The target is a hypervirulence-associated TUDOR domain-containing protein from fungi of the order Onygenales, and the sequence used here may represent a single domain of it. The binder is a nanobody (VHH) of 121 residues.

Target sequence: MPRRRPQTPTPPDLPDPPSGSEKKENYVAGDKVYFVLQGGIEWRTGSISNKTSSTLMAVVIDDETEAEENIRTEYIRLRKP

Starting nanobody: QVQLVESGGGVVQPGRSLRLSCAASGFNISRGVMGWYRQAPGKQRELVASIKGRSGETNYADSVKGRFTISRDNSKNTMYLQMNSLKPEDTAVYYCAKERRLQSGSTETYWGQGTQVTVSS

The predicted pose of the binder on its target:
């Protein structure tokens, strides 16, 4: 039985990304995205604020707080309009 | 990279008005939380006004309610602070700020360089 893991550290397997989403190599400010919060198991919506490291993007969460979180790029997908 | 550049400070007499501008780059102000803070000599930096980018919800310090108005122009990626009926106690360096709340509950803040506002006769 082959065991396959994502290239990232061992989080729980993520559900399939939402329909109409895609991976992007270089996210830019304002990109509308789906993402998974650290420790989370679901895709949420938000928008890219800025790059914070080679592997992290700050994402503004689509909720009433408009909080930002650092999200690993492998847990981000571009939302198509 | 995130940059914030304030402008519009100066020396004015009590009762006059000033409008501060904060030009933002490296992120889109239409989402997230931004604000104006001020720091008078020998005092702690304090929140003056904040605005949420998506909802437009605003919050003001009690000392400025009814006199100051925070606003923004998303097409110019610029935030403003209209300061009316200025008083000597409004004298301070005013800072534009972008806030980022982490999942841990901690807050990181990006600051501009500040612009001096002096209200005196």
């Amino acid at each position: 039985m082959p065991r396959r893991r994502p290239q990232t550290p061992t989080p729980p397997d993520l559900p399939d990304p939402p329909s109409g989403s895609e991976k992007k190599e270089n996210y830019v400010a304002g990109d509308k995205v789906y993402f998974v919060l650290q420790g989370g198991i679901e895709w949420r919506t938000g928008s890219i604020s800025n790059k914070t490291s080679s592997t992290l993007m700050a994402v503004v969460i689509d909720d009433e707080t408009e909080a930002e979180e650092n999200i690993r790029t492998e847990y981000i997908r571009l939302r198509k309009p | 990279q995130v940059q914030l550049v304030e402008s519009g400070g100066g020396v004015v007499q009590p009762g006059r008005s000033l409008r501060l501008s904060c030009a933002a780059s490296g992120f889109n102000i239409s989402r997230g939380v931004m604000g104006w803070y001020r720091q008078a000599p020998g005092k702690q930096r304090e929140l003056v006004a904040s605005i949420k980018g998506r909802s437009g919800e605003t919050n003001y310090a009690d000392s400025v309610k009814g006199r100051f108005t925070i606003s923004r122009d998303n097409s110019k990626n610029t935030m403003y602070l209209q300061m009316n009926s200025l008083k000597p106690e409004d004298t301070a360096v005013y800072y534009c700020a972008k806030e980022r709340r982490l999942q841990s509950g901690s807050t990181e803040t990006y600051w501009g360089q500040g612009t001096q506002v002096t209200v005196s006769s």

The site combines strand residues of the target, including S47 to N50, V60, I61 and E68 to N70, with loop residues such as A29, D62 and E66. It presents acidic, neutral polar and aliphatic side chains. Residues are numbered sequentially along each chain, without an antibody numbering scheme. All structures and effects on binding described here come from computation rather than experiment.

In the starting model, the nanobody's framework residue V2 rests against target N50, while F27 and R31 of CDR1 meet target S49 and V60. The backbones of binder G32 and of G53 to S55 in CDR2 hydrogen-bond to target E66. From CDR3, K98 and R100 engage target E68, and Q103 engages target E69. Each design is made from, and compared with, the best one so far, called the incumbent.

R31Y, in CDR1, has a negative predicted effect. The original arginine lies against target V60, close to the like charge of target K32. Tyrosine would remove that repulsion, but the variant cannot be placed reliably on the target. A positive side chain may be worth more on this acidic surface than it costs beside one lysine.

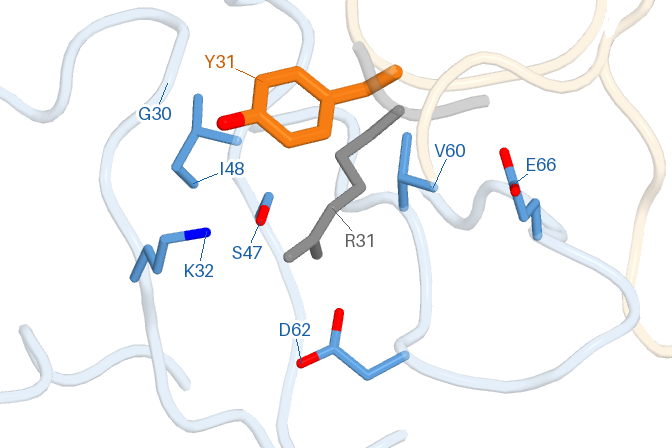
R31Y is shown with target K32, V60, D62 and E66, with the old side chain in gray, the new one in orange and target residues in blue. Only one of the repeated predictions is pictured each time, with dashes for its possible hydrogen bonds; only those that persist from model to model count as bonds in the text.

For the CDR3 pair Q103Y/E108K, the predicted effect is also negative. Binder Q103 lies along target E69 and hydrogen-bonds to it through its backbone, whereas E108 has no stable partner. Disturbance at position 103 is plausible, but the new arrangement is uncertain and the two substitutions cannot be separated.

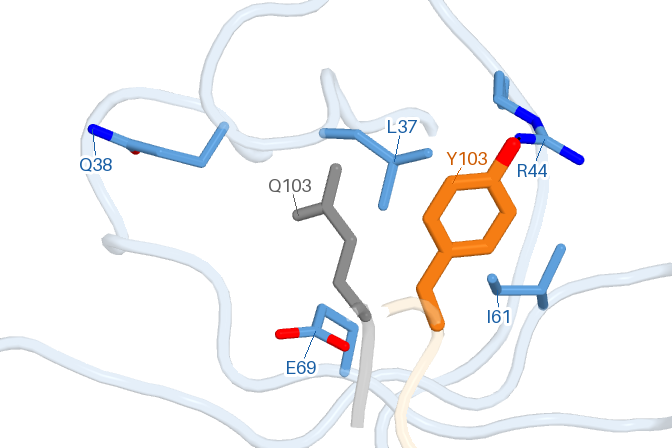
Q103Y is shown with target L37, I61 and E69.

R31K/E99R, spanning CDR1 and CDR3, gives a negative predicted effect. Lysine keeps the charge of binder R31 but lacks its broad guanidinium group. E99R reverses the charge of a residue that only grazes target E68, which might seem attractive. No dependable model of the complex emerges to show which substitution is responsible.

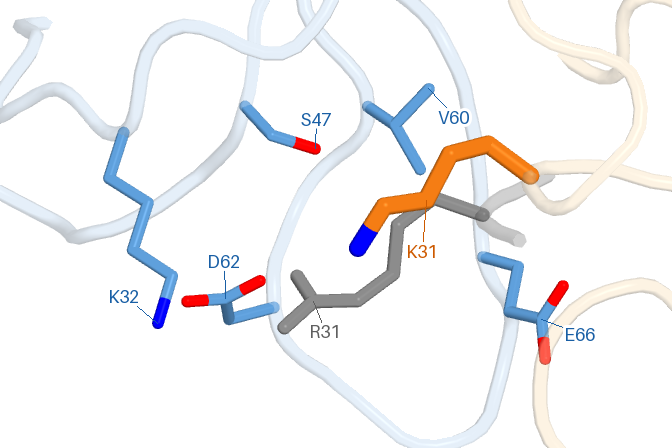
R31K is shown with target K32, V60, D62 and E66.

The predicted effect of G53D, in CDR2, is negative. The glycine backbone hydrogen-bonds to target E66. Although the variant's contacts are unresolved, aspartate would presumably bring a negative charge toward that glutamate and restrict the conformations open to the loop. The starting nanobody remains the incumbent.

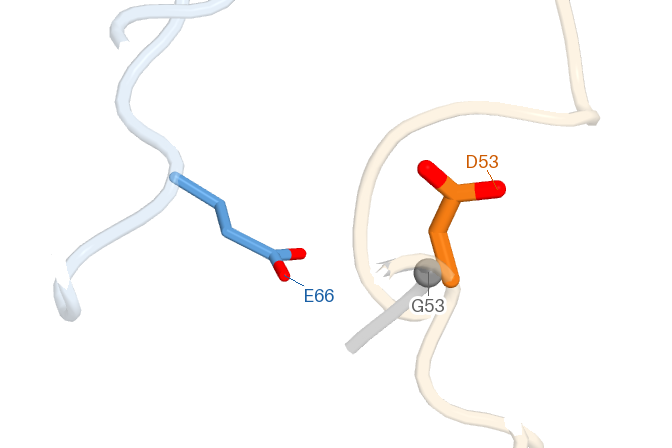
G53D is shown with target E66.

L102F, in CDR3, has a large positive predicted effect and becomes the incumbent. Leucine only skims target E68, E69 and N70, whereas phenylalanine settles against E69. Glutamate has a nonpolar stretch behind its charged tip, and a flat ring probably covers it better than a branched aliphatic side chain does.

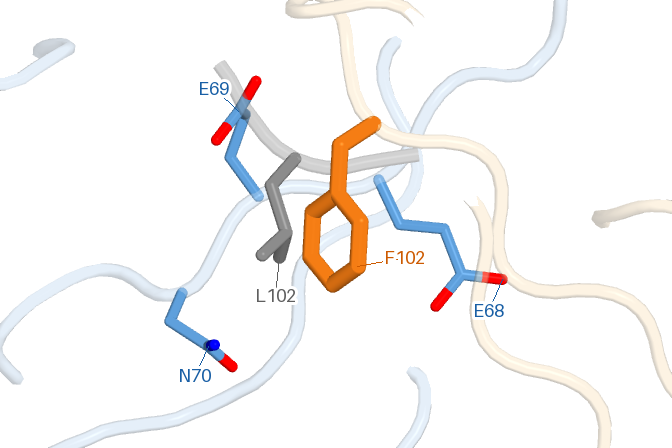
L102F is shown with target E68, E69 and N70.

With F27L/F102Y the predicted effect is positive, and both substitutions are carried forward. Binder position 27 shifts its contact from target S49 to N50, while tyrosine preserves the ring contact with target E69. Nearby, binder N28 gains a backbone-to-backbone hydrogen bond with target S49, and binder R31 gains a salt bridge to target D62 and a hydrogen bond to the backbone of target I61. CDR2 gives up some contacts through K52 and R54. A better-seated CDR1 may explain the gain, though neither substitution can be credited alone.

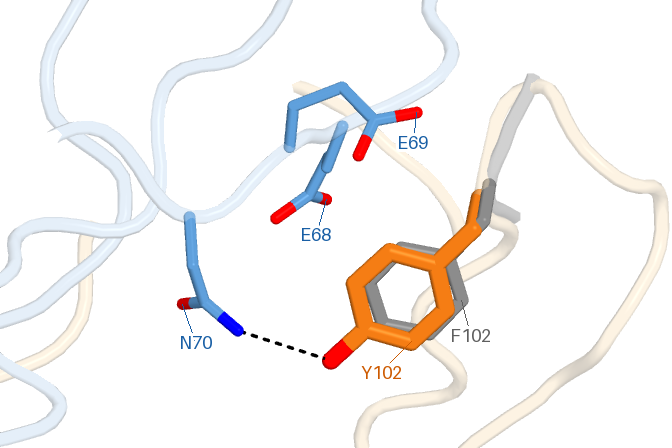
F102Y is shown with target E68, E69 and N70.

R100L, in CDR3, produces a strongly negative predicted effect. In the incumbent, this arginine forms a salt bridge with target E68 and hydrogen-bonds to target S49 and N50. Leucine still leans on E68 but can supply neither kind of polar interaction. New contacts from binder Y102 and Y110 apparently fail to compensate.

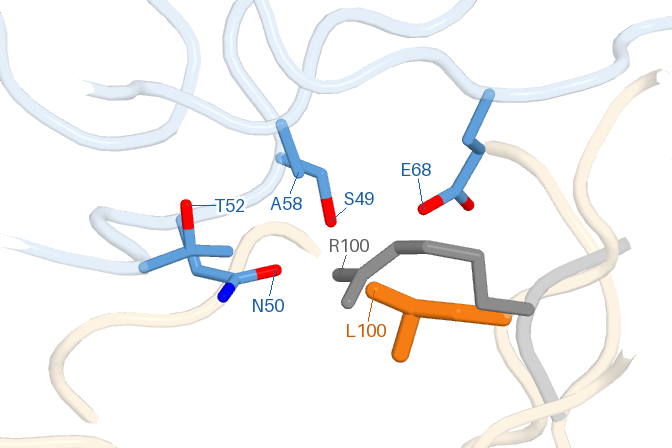
R100L is shown with target S49, N50, A58 and E68.

The predicted effect of R101P/Y102L is likewise large and negative. Binder R101 pairs its backbone with that of target E68, and Y102 covers target E69. Proline has no amide hydrogen and constrains the chain, so it could disrupt this pairing, while leucine removes the ring. Both explanations are tentative, since the variant adopts no trustworthy binding orientation.

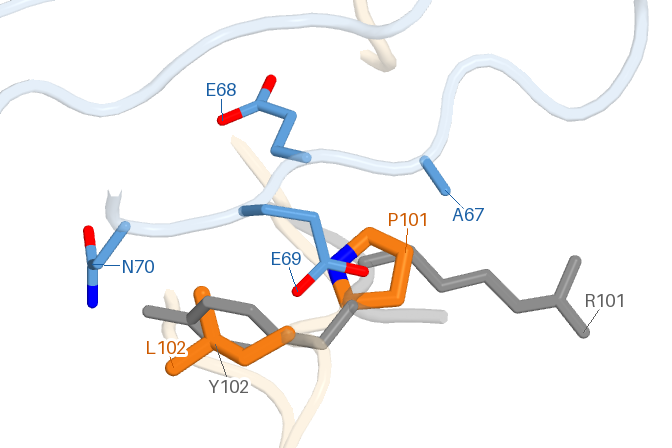
R101P/Y102L is shown with target A67, E68, E69 and N70.

Y102H has a negative predicted effect. Histidine hydrogen-bonds to target E69 and the backbone of target E68, but the packing provided by tyrosine disappears, as does a salt bridge between binder R31 and target E66. The smaller, more polar ring seems a poor exchange despite its new bonds.

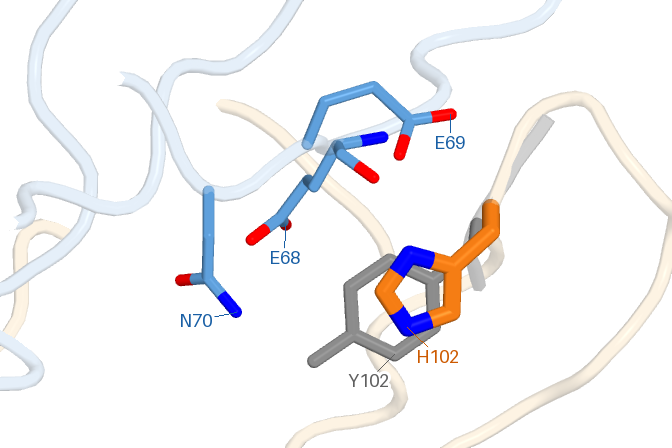
Y102H is shown with target E68, E69 and N70.

For G26N, in CDR1, the predicted effect is positive, making this design the incumbent. Neither residue does more than brush target A29, S49 and N50. Elsewhere, binder L27 gains contact with target S49 and binder K52 with target E66, while binder R54 and R100 lose hydrogen bonds. These contacts do not clearly explain the improvement, which may arise indirectly from loop shape.

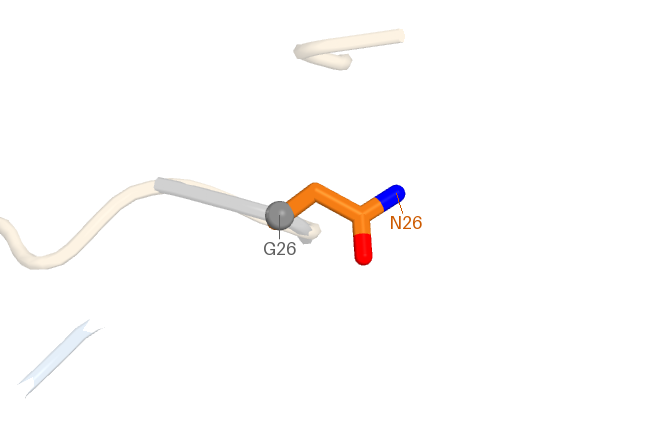
G26N is shown with no target residue close enough to be drawn.

Y102T/Q103N carries a large negative predicted effect. The incumbent's Y102 lies against target E69 and hydrogen-bonds to target N70, whereas threonine scarcely reaches the strand. Asparagine at binder position 103 still hydrogen-bonds to E69 but loses the packing of glutamine against target I61 and E69. Shortening both side chains probably leaves too little CDR3 surface against the target.

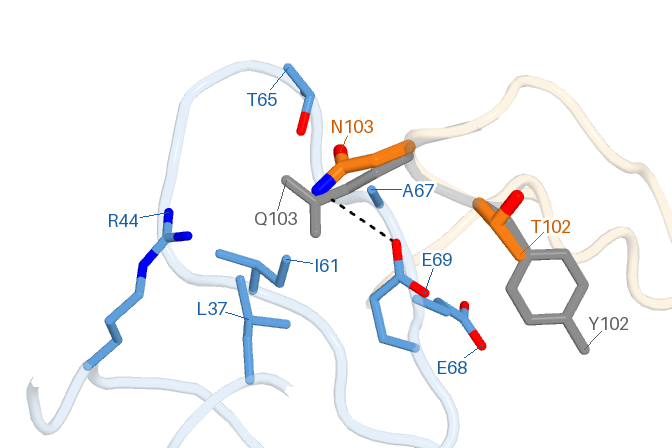
Y102T/Q103N is shown with target I61, A67, E68 and E69.

In CDR1, G32S gives a negative predicted effect. The glycine's backbone hydrogen bond to target E66 is lost, and serine makes only glancing contact with target S49. Binder R31 also loses its salt bridge to E66, although CDR2 gains hydrogen bonds. Even a small side chain may alter how this stretch of backbone sits.

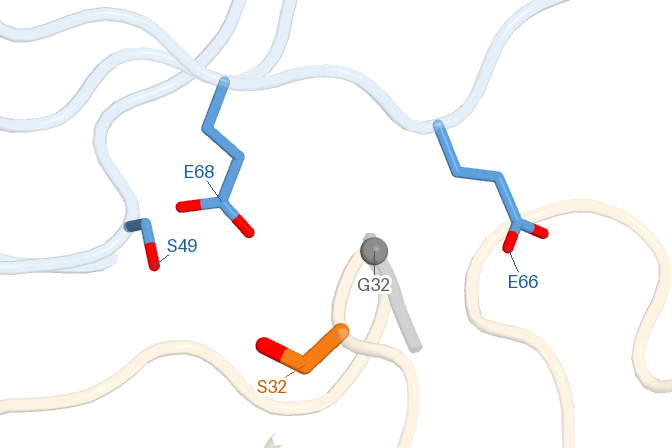
G32S is shown with target S49, E66 and E68.

N28D/Y102F is essentially neutral in its predicted effect, so the incumbent is retained. Aspartate preserves the contacts with target A29 and G30 and the backbone pairing with target S49. Phenylalanine stays against target E69 but cannot hydrogen-bond to target N70, which binder R100 now reaches amid other gains and losses. The tyrosine hydroxyl appears dispensable, at least in this combination.

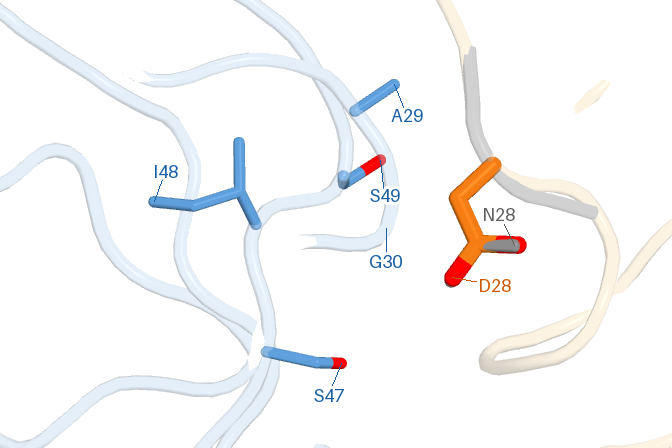
N28D is shown with target A29, G30 and S49.

With Y102N, the predicted effect is negative. Asparagine makes only marginal contact with target A67 to E69, giving up both the packing on E69 and the hydrogen bond to target N70. Binder Q103 adds a hydrogen bond to E69, but this seems insufficient to replace the ring.

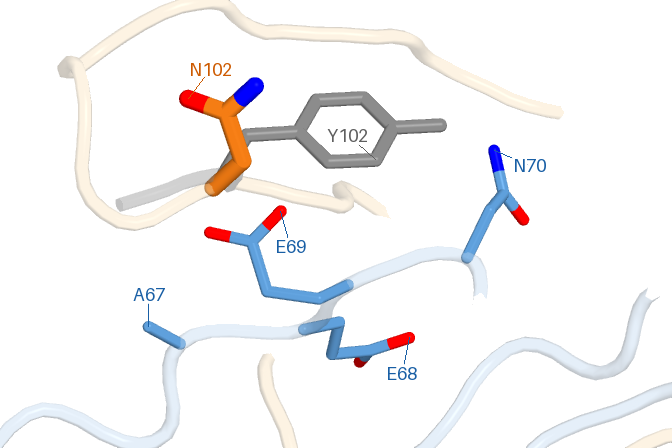
Y102N is shown with target A67, E68, E69 and N70.

R100N also has a negative predicted effect. Asparagine retains the hydrogen bond to target N50 and still touches target E68, but loses the salt bridge and the contact with target A58. Binder Q103 loses its backbone bond to target E69 as well. Together with R100L, this suggests that the reach and charge of arginine matter here.

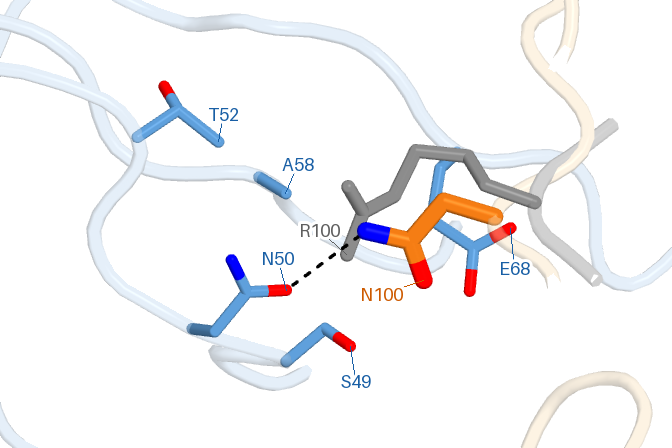
R100N is shown with target S49, N50, A58 and E68.

The predicted effect of R31L/R101K is strongly negative. Binder R31 contacts target V60, bonds to the backbone of target I61 and forms salt bridges with target D62 and E66. Leucine exchanges all of this for contact with target S47, while binder K101 maintains the backbone pairing with target E68. The contacts point toward position 31, although a contribution from R101K cannot be excluded.

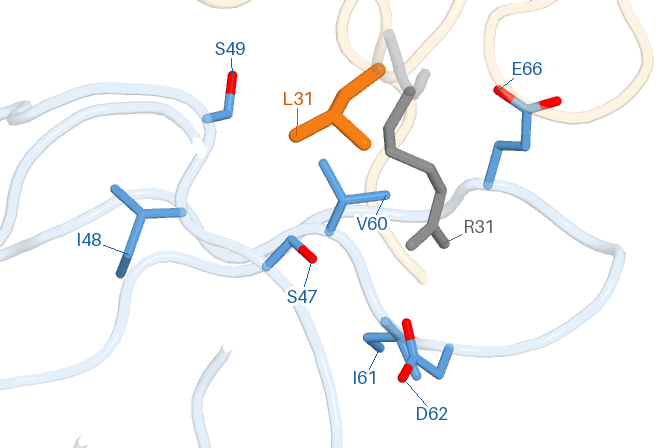
R31L is shown with target S47, V60, I61, D62 and E66.

V33Y, in CDR1, has no appreciable predicted effect and is not carried forward. Valine has no persistent contact, whereas tyrosine hydrogen-bonds to the backbone of target T65. Binder K52 meanwhile loses its packing against target E66, so the gain and loss may cancel.

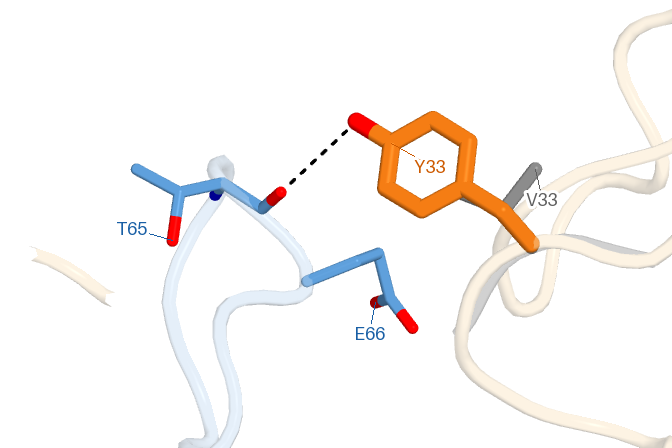
V33Y is shown with target T65 and E66.

For Y102R, the predicted effect is large and negative. Arginine lies against target E69 and bonds to the backbone of target E68, yet forms a salt bridge with neither. The bond to target N70 is lost, and binder R31 loses its links to target I61 and E66. A flexible cation may support the overall binding geometry less well than a rigid ring, even beside acidic residues.

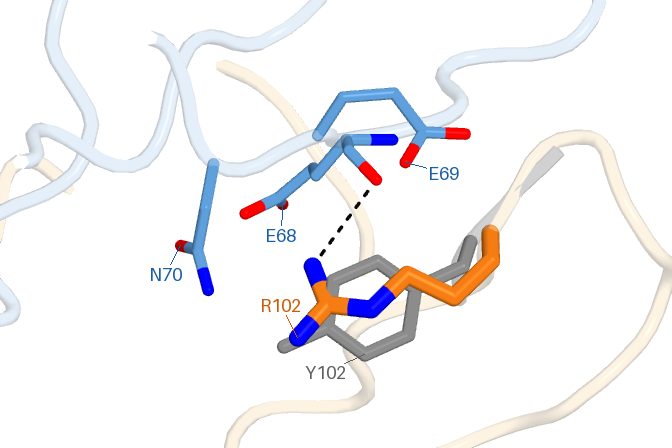
Y102R is shown with target E68, E69 and N70.

N26H has a roughly neutral predicted effect, leaving the incumbent in place. Like asparagine, histidine stays at the fringe of target A29, S49 and N50, consistent with a position that makes no specific side-chain interaction with the target.

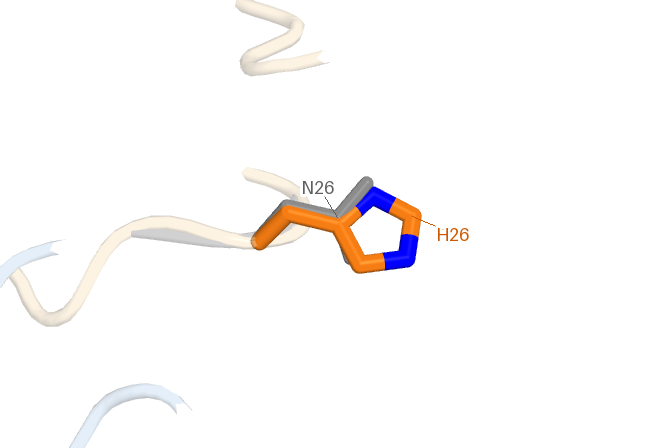
N26H is shown with no target residue near enough to be drawn.

The best design overall differs from the start by G26N/F27L/L102Y. Its predicted binding is far better than that of the starting nanobody, and its interface is modelled with confidence.

Final nanobody: QVQLVESGGGVVQPGRSLRLSCAASNLNISRGVMGWYRQAPGKQRELVASIKGRSGETNYADSVKGRFTISRDNSKNTMYLQMNSLKPEDTAVYYCAKERRYQSGSTETYWGQGTQVTVSS

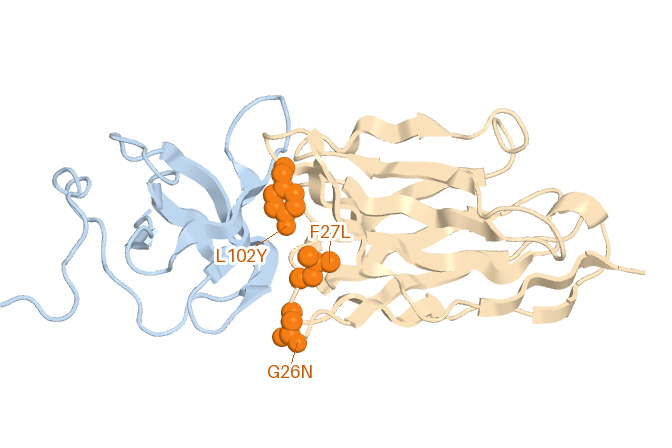
The whole final complex is shown with the target in pale blue, the binder in pale orange and the side chains that differ from the start as orange spheres.

The predictions favor a binder whose CDR3 follows the target strand from E68 to N70 while CDR1 engages target S49 and the acidic loop. Arginine is preferred at binder position 31, facing target D62 and E66, and at position 100, where it joins binder K98 in pairing with target E68. Position 102 is best served by tyrosine or phenylalanine lying against target E69, with glutamine retained at 103. Backbone hydrogen bonds from binder positions 28, 32, 101 and 103 complete the arrangement. At the binder's periphery, asparagine or histidine suits position 26, and leucine at 27 is favored in combination with Y102.

The predictions disfavor replacing either of those arginines with an uncharged residue, putting aliphatic, smaller polar or cationic side chains at binder position 102, and exchanging the glycines at 32 and 53 for serine and aspartate, respectively. Proline at 101 is also suspect, though it was never tested alone. Against this target, an added charge or hydrogen bond is not expected to help when it costs the aromatic packing or the existing salt bridges.